The target was the preprotein translocase subunit TatB from Actinomycetes.

Target sequence: MTFPDEVLDCRGQRCPLPVIAAARRLPELPVGSVVRVLADDPAAAVDIPAWCRMRGQEFLGTVTGADGPGYDVRRRH

Starting nanobody, numbered sequentially rather than by an antibody scheme: EVQVVESGGGLVQPGGSLRLSCAASGFSSSSDFQFFGWYRQAPGNQHERVAIIFGDGLPHYPDSVKGRFTISRDNAKNTGYLQMNSLKSEDTAVYYCATILISSDGDYYLYWGQGTQVTVSS

The predicted pose of the binder on its target:
Amino acid sequence: MTFPDEVLDCRGQRCPLPVIAAARRLPELPVGSVVRVLADDPAAAVDIPAWCRMRGQEFLGTVTGADGPGYDVRRRH
Amino acid sequence: EVQVVESGGGLVQPGGSLRLSCAASGFSSSSDFQFFGWYRQAPGNQHERVAIIFGDGLPHYPDSVKGRFTISRDNAKNTGYLQMNSLKSEDTAVYYCATILISSDGDYYLYWGQGTQVTVSS
Repeated sequence: MTFPDEVLDCRGQRCPLPVIAAARRLPELPVGSVVRVLADDPAAAVDIPAWCRMRGQEFLGTVTGADGPGYDVRRRH
Repeated sequence: EVQVVESGGGLVQPGGSLRLSCAASGFSSSSDFQFFGWYRQAPGNQHERVAIIFGDGLPHYPDSVKGRFTISRDNAKNTGYLQMNSLKSEDTAVYYCATILISSDGDYYLYWGQGTQVTVSS
């Protein structure tokens, strides 16, 4: 089980807003940091991993809990 | 100034086709962060992403339109397209194009068009 260093709460936001929030926050954290993006727009399940691939960041996977889907992203650079 | 303008909407019968265009102007030509996304909103609903194409050229679709809608882009014209086939009444909505520009300062800017109406009705 991966524990994030930070949680971004993007529930209630429609894509692409959760992707933009992750894109802005991740560079502000040290390399290797894990951010969990909470998003309830089903498009996020596709768009967040695609953004990670485009930007060379690491998509660690989806975590679903009481807060709904979370998408774990690790800063690689 | 960056502008995004949609066109190609209209009234069509079920089973018909439409091709939407998204003309973007005022862009830097940096391709790393530019994408074209198509979104739709029916009255009383939140918008839904129906197609997106990132700088790597890979398109993505939700199951509701997969196999019927095709997104493409013409980078020389800074234009995105959405080919919509086998249209259903459920596809009736205002369709919006969006793109992301990354400024020279590294900031992300999201631009939306004003929308184009698509109505699928017998």

All structures and binding outcomes here were predicted by a model, and none was measured experimentally.

Round 1 tried H60V in the binder's CDR2, where the histidine lay against target V46 and A50. Predicted binding was about the same, and the baseline stayed. The variant could not be placed reliably, so the valine's contacts were unknown.

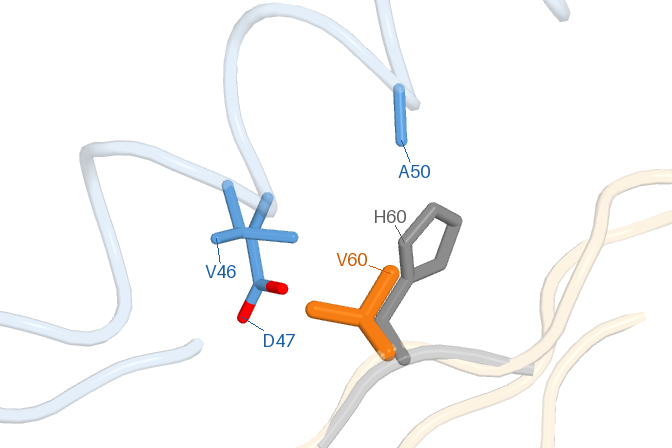
H60V laid onto the earlier pose near target V46, D47 and A50, with the old side chain gray, the new one orange and target residues blue. Only one of the repeated predictions is pictured each time, with dashes for its possible hydrogen bonds; only those that persist from model to model count as bonds in the text.

Round 2 made the CDR2 swap F54L, replacing a ring that rested on target A50 and M54. It was predicted to weaken binding. No dependable pose emerged, but leucine may have covered this nonpolar stretch of helix less fully than a flat ring.

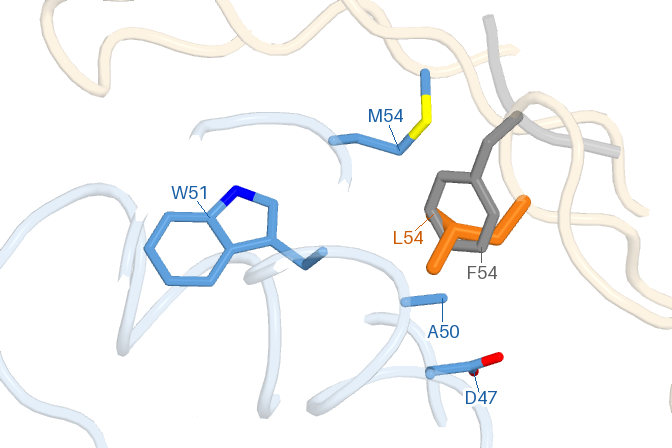
F54L with target D47, A50, W51 and M54.

In round 3, L110F enlarged a CDR3 side chain that touched target P16 and I20. The swap was computed to be unfavorable. Its geometry was uncertain, though a rigid ring might have fitted poorly in the space that held leucine.

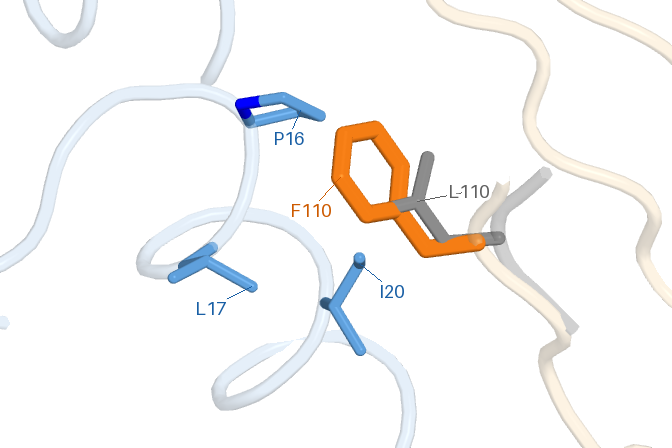
L110F with target P16, L17 and I20.

Round 4 combined two swaps, D56E/I102V. Binder D56 in CDR2 formed a salt bridge with target R53, while I102 in CDR3 had no lasting contact. Predicted binding hardly moved, and neither swap was kept. E56 only grazed target M54, and V102 only grazed target R55. The binder shifted, so that its R49 paired with target D41, its F54 met target V19 and its H60 met target A43. Meanwhile binder Y39 left target C15 and P16, and binder Q46 lost its hydrogen bond to target R14. These gains and losses may have cancelled.

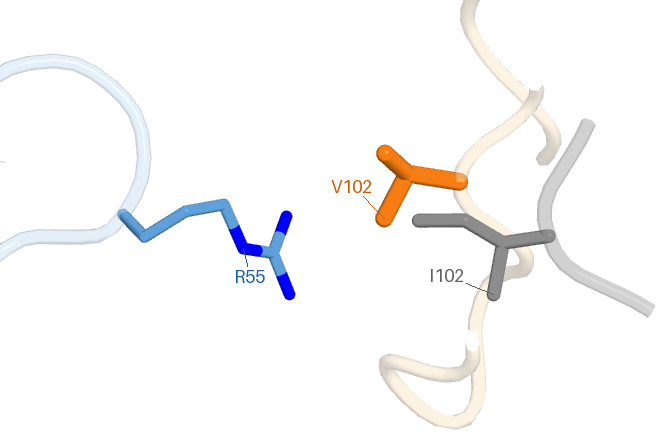
I102V with target R55.

Round 5 tested D56E alone, lengthening the acid that paired with target R53. This was computed to be neutral and was set aside. E56 held no steady contact, and the pose shifted with the same gains and losses as in round 4, so that rearrangement did not require I102V.

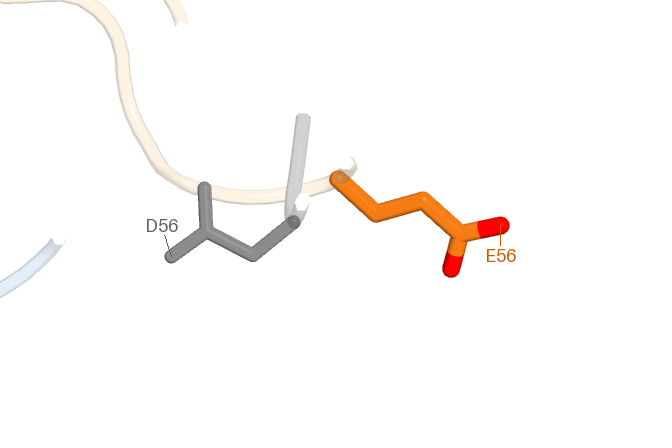
D56E with the old binder laid onto the new pose and no target residue near enough to draw.

Round 6 placed a larger ring over target V46 and A50 with H60Y. The swap left predicted binding essentially unchanged and was not kept. The pose was unresolved, but the tolerance of both valine and tyrosine suggested that histidine supplied nothing unique.

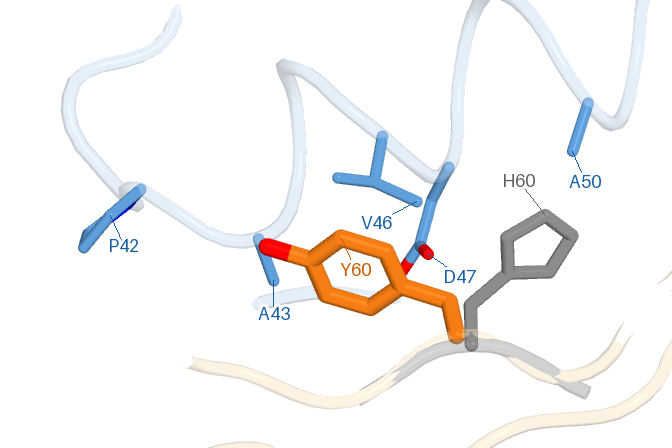
H60Y laid onto the earlier pose near target P42, A43, V46, D47 and A50.

Round 7, D56W, exchanged the binder's salt bridge partner for target R53 for a bulky aromatic. Binding was predicted to weaken. With no trustworthy pose, the lost charge and the added bulk both remained possible causes.

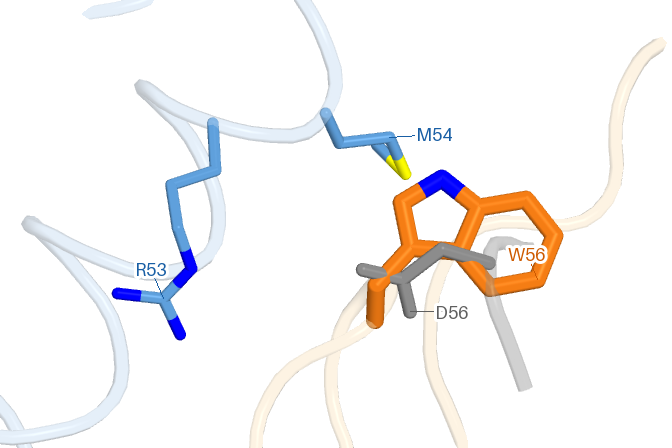
D56W with target R53 and M54.

Round 8 introduced Q34E/L58N. Binder Q34 in CDR1 had no stable contact, and L58 in CDR2 just brushed target R53. The pair was predicted to strengthen binding greatly and became the baseline. E34 formed a salt bridge with target R55, hydrogen-bonded to target W51 and lay against target M54, while N58 made no steady contact. Binder F35 also gained contact with target V19, and binder D56 with target M54. A carboxylate able to engage both an arginine and an indole NH was the likeliest explanation, although neither swap was tested alone.

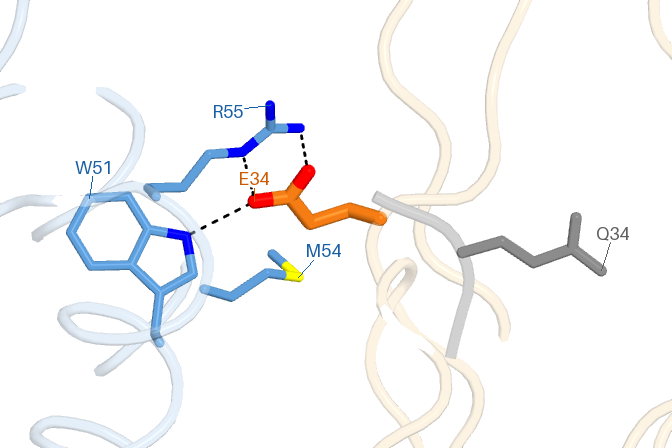
Q34E with target W51, M54 and R55.

Round 9 applied I52Y to the new baseline, at a CDR2 residue that leaned on target D47. It was computed to be strongly unfavorable. The model settled on no clear pose, and one possibility was that tyrosine was too large to sit so close to the target helix.

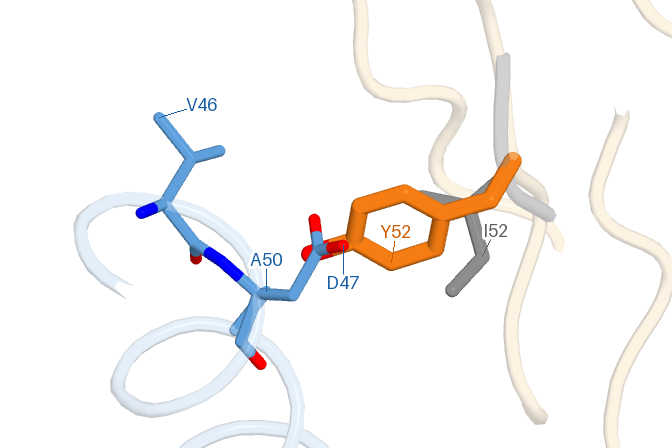
I52Y laid onto the earlier pose near target V46, D47 and A50.

Round 10 tried F35H/Y108W. Binder F35 in CDR1 covered target P16, V19 and I20, while Y108 in CDR3 lay on target A23 and R24, with a backbone hydrogen bond to the latter. Together the swaps were predicted to weaken binding. H35 made no steady contact, and W108 sat against target V19, I20, A23 and W51. Among other changes, binder D56 regained its salt bridge to target R53, but binder E34 lost its hydrogen bond to target W51. The more polar histidine may have suited the hydrophobic patch poorly, though this round could not separate the two swaps.

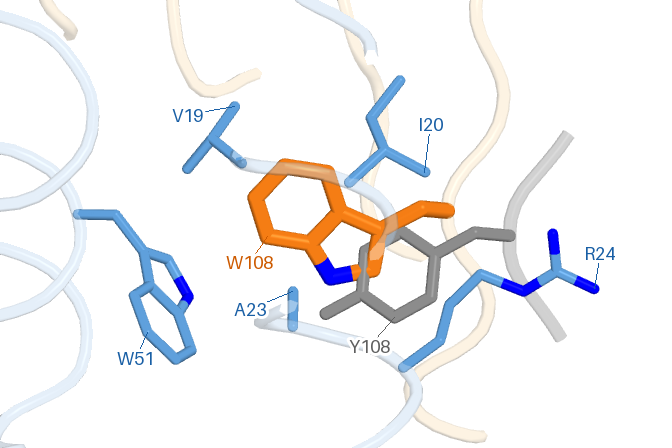
Y108W with target V19, I20, A23, R24 and W51.

Round 11 isolated Y108W, replacing only the tyrosine on target A23 and R24. It too was computed to be unfavorable. W108 kept those contacts and the backbone hydrogen bond, but binder F35 lost touch with target V19. The larger ring may have disturbed the neighboring packing.

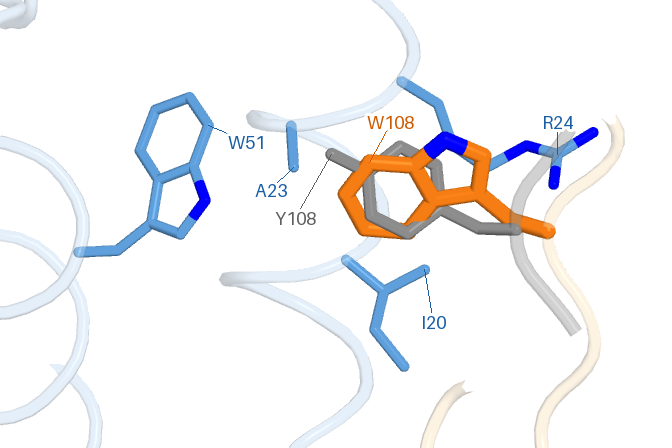
Y108W with target I20, A23, R24 and W51.

In round 12, I52M put a flexible chain in place of the branched one against target D47. The prediction was for weaker binding. M52 scarcely reached that aspartate. Binder F35 left target V19, binder Y39 left target P16, and the hydrogen bond to the backbone of target C15 passed from binder H47 to Y39. Binder I100 gained contact with target P16. Taken with I52Y, this suggested that isoleucine's compact shape helped seat the binder.

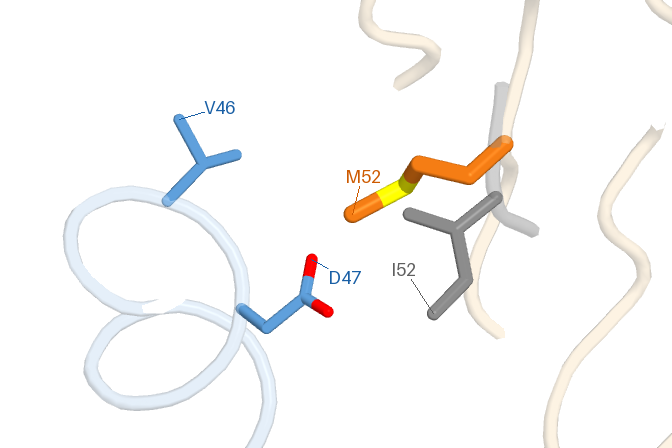
I52M with target V46 and D47.

Round 13, D56A, trimmed the binder aspartate that now rested on target M54. This was predicted to weaken binding sharply, and no reliable pose was obtained. Since glutamate had been tolerated earlier, the negative charge may have mattered, perhaps because target R53 was nearby.

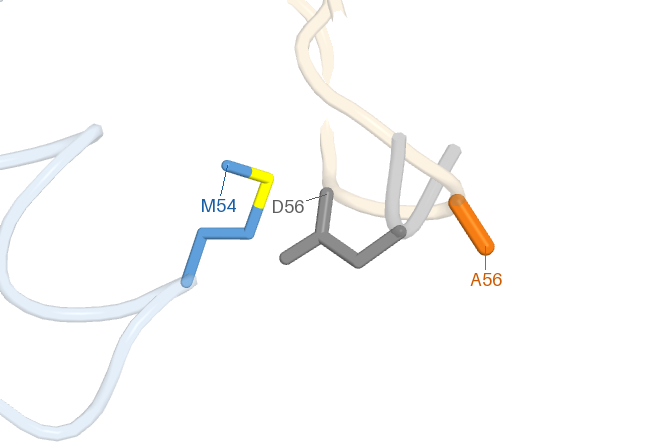
D56A laid onto the earlier pose near target M54.

Round 14 used Y108K to replace the ring on target A23 and R24 with a positively charged chain. The computed effect was strongly unfavorable. The complex could not be modelled with confidence, but lost ring packing and repulsion from target R24 were plausible costs.

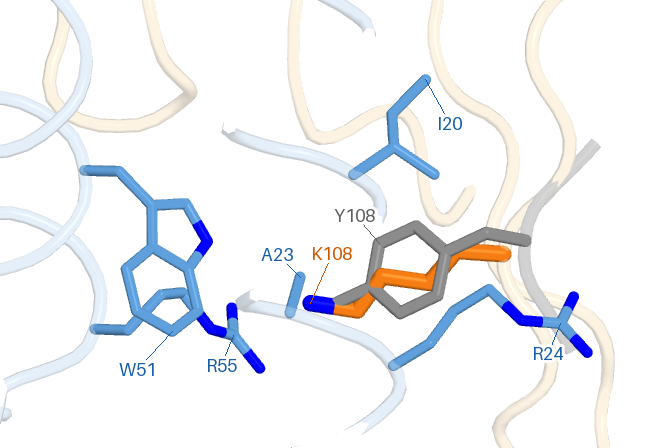
Y108K with target I20, A23, R24, W51 and R55.

Round 15 brought the opposite charge to target A23 and R24 with Y108D. Predicted binding again weakened greatly, and the pose was uncertain. With both charges faring badly and tryptophan costing less, the position seemed to need an aromatic ring of about tyrosine's size.

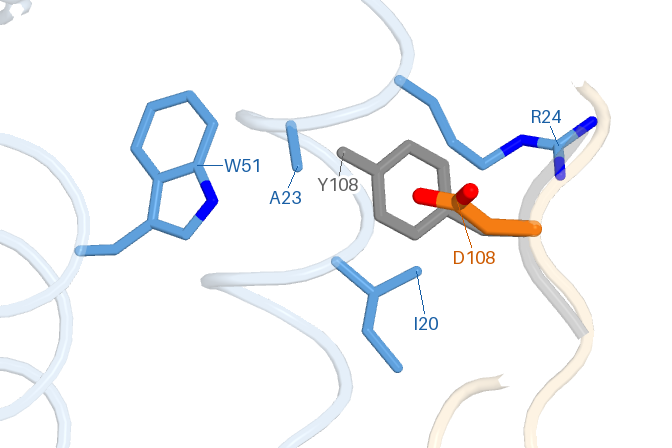
Y108D laid onto the earlier pose near target I20, A23, R24 and W51.

Round 16 repeated D56W on the Q34E/L58N baseline, where the aspartate touched target M54. Here it was computed to be highly unfavorable. There was no firm pose to inspect, but the losses with both small and large uncharged residues pointed to the missing acid more than to size.

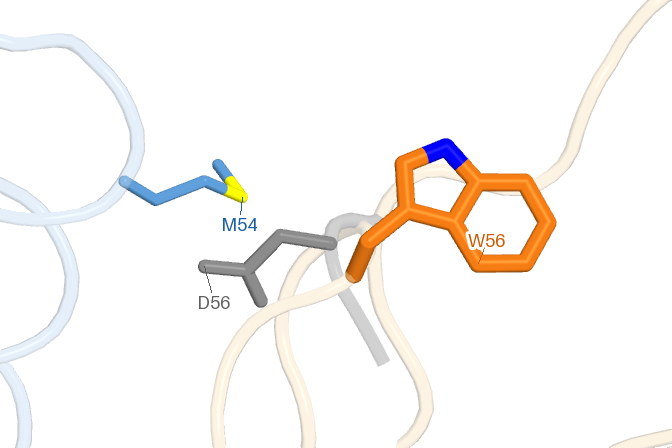
D56W laid onto the earlier pose near target M54.

Round 17 made the swap Y109E at a CDR3 position with no lasting target contact. It was predicted to strengthen binding and joined the baseline. E109 made no steady contact either, so direct contacts did not explain the gain. Longer-range attraction to the arginines of the target site was one possibility.

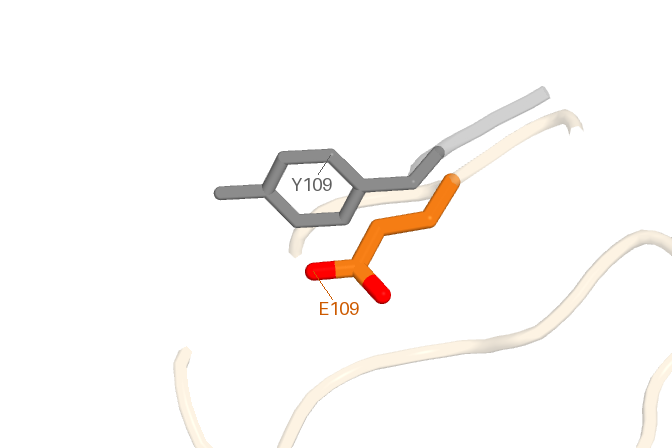
Y109E, with no target residue near enough to draw.

Round 18 tried F36M in CDR1, where the phenylalanine did not consistently touch the target. The swap was computed to be favorable and was carried forward. M36 likewise had no stable contact, which left the gain unexplained, although it might have adjusted how neighboring binder E34 and F35 were held.

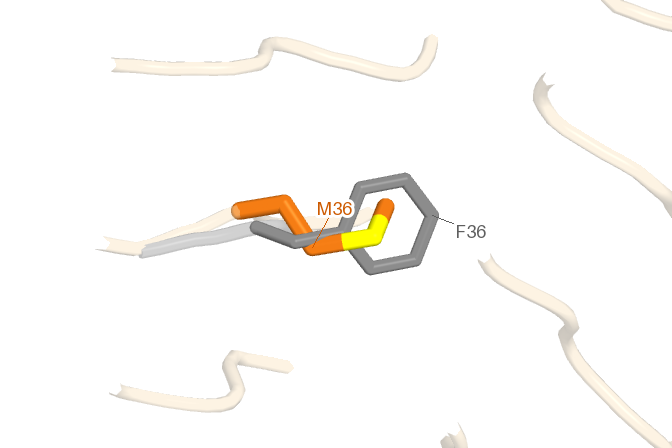
F36M, with no target residue close enough to appear.

In round 19, F54V shrank the CDR2 residue that by then spanned target D47, A50, W51 and M54. Binding was predicted to weaken severely. No convincing pose was found, but as with F54L, a smaller aliphatic side chain probably could not replace the ring's broad contact.

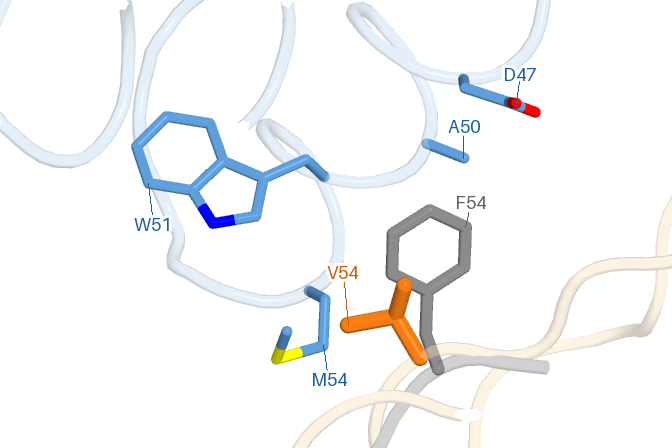
F54V laid onto the earlier pose near target D47, A50, W51 and M54.

The best design carried Q34E/F36M/L58N/Y109E and was predicted to bind far more strongly than the start, with a confidently modelled interface.

Its sequence: EVQVVESGGGLVQPGGSLRLSCAASGFSSSSDFEFMGWYRQAPGNQHERVAIIFGDGNPHYPDSVKGRFTISRDNAKNTGYLQMNSLKSEDTAVYYCATILISSDGDYELYWGQGTQVTVSS

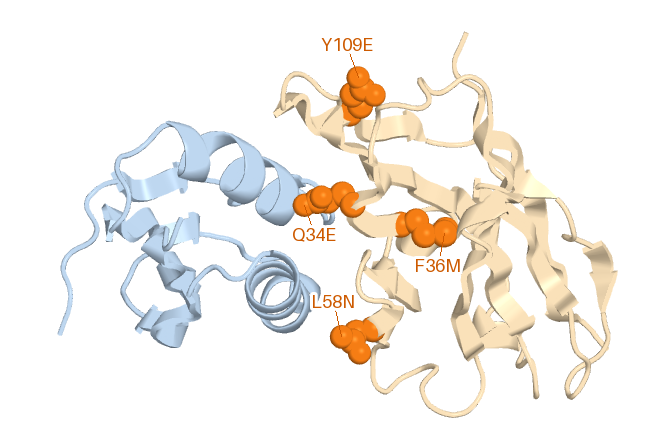
The whole final complex, with the target pale blue, the binder pale orange and the side chains that differ from the start as orange spheres.

Overall, the predictions favored a binder that combined acidic side chains with closely fitted hydrophobic ones. The largest gain came with glutamate at binder position 34, facing target W51, M54 and R55, though it arrived together with N58. Along the same target helix, the predictions favored phenylalanine at binder position 54, isoleucine at 52 and an acid at 56, while 60 tolerated both valine and tyrosine. Against the target stretch from P16 to R24, they favored tyrosine at binder position 108, leucine at 110 and probably phenylalanine at 35, which was never changed alone. Binder E109 and M36 improved predicted binding without steady target contact.

Several untested binder residues also carried the modelled interface. Binder R49 formed a salt bridge with target D47, binder I100 met target I20, and binder Y39, Q46, H47 and W112 gathered around the target loop from R14 to P16. The binder changes that the predictions argued against were a smaller aliphatic residue at 54, a longer or bulkier one at 52, loss of the acid at 56, a charge or a larger ring at 108, and phenylalanine at 110.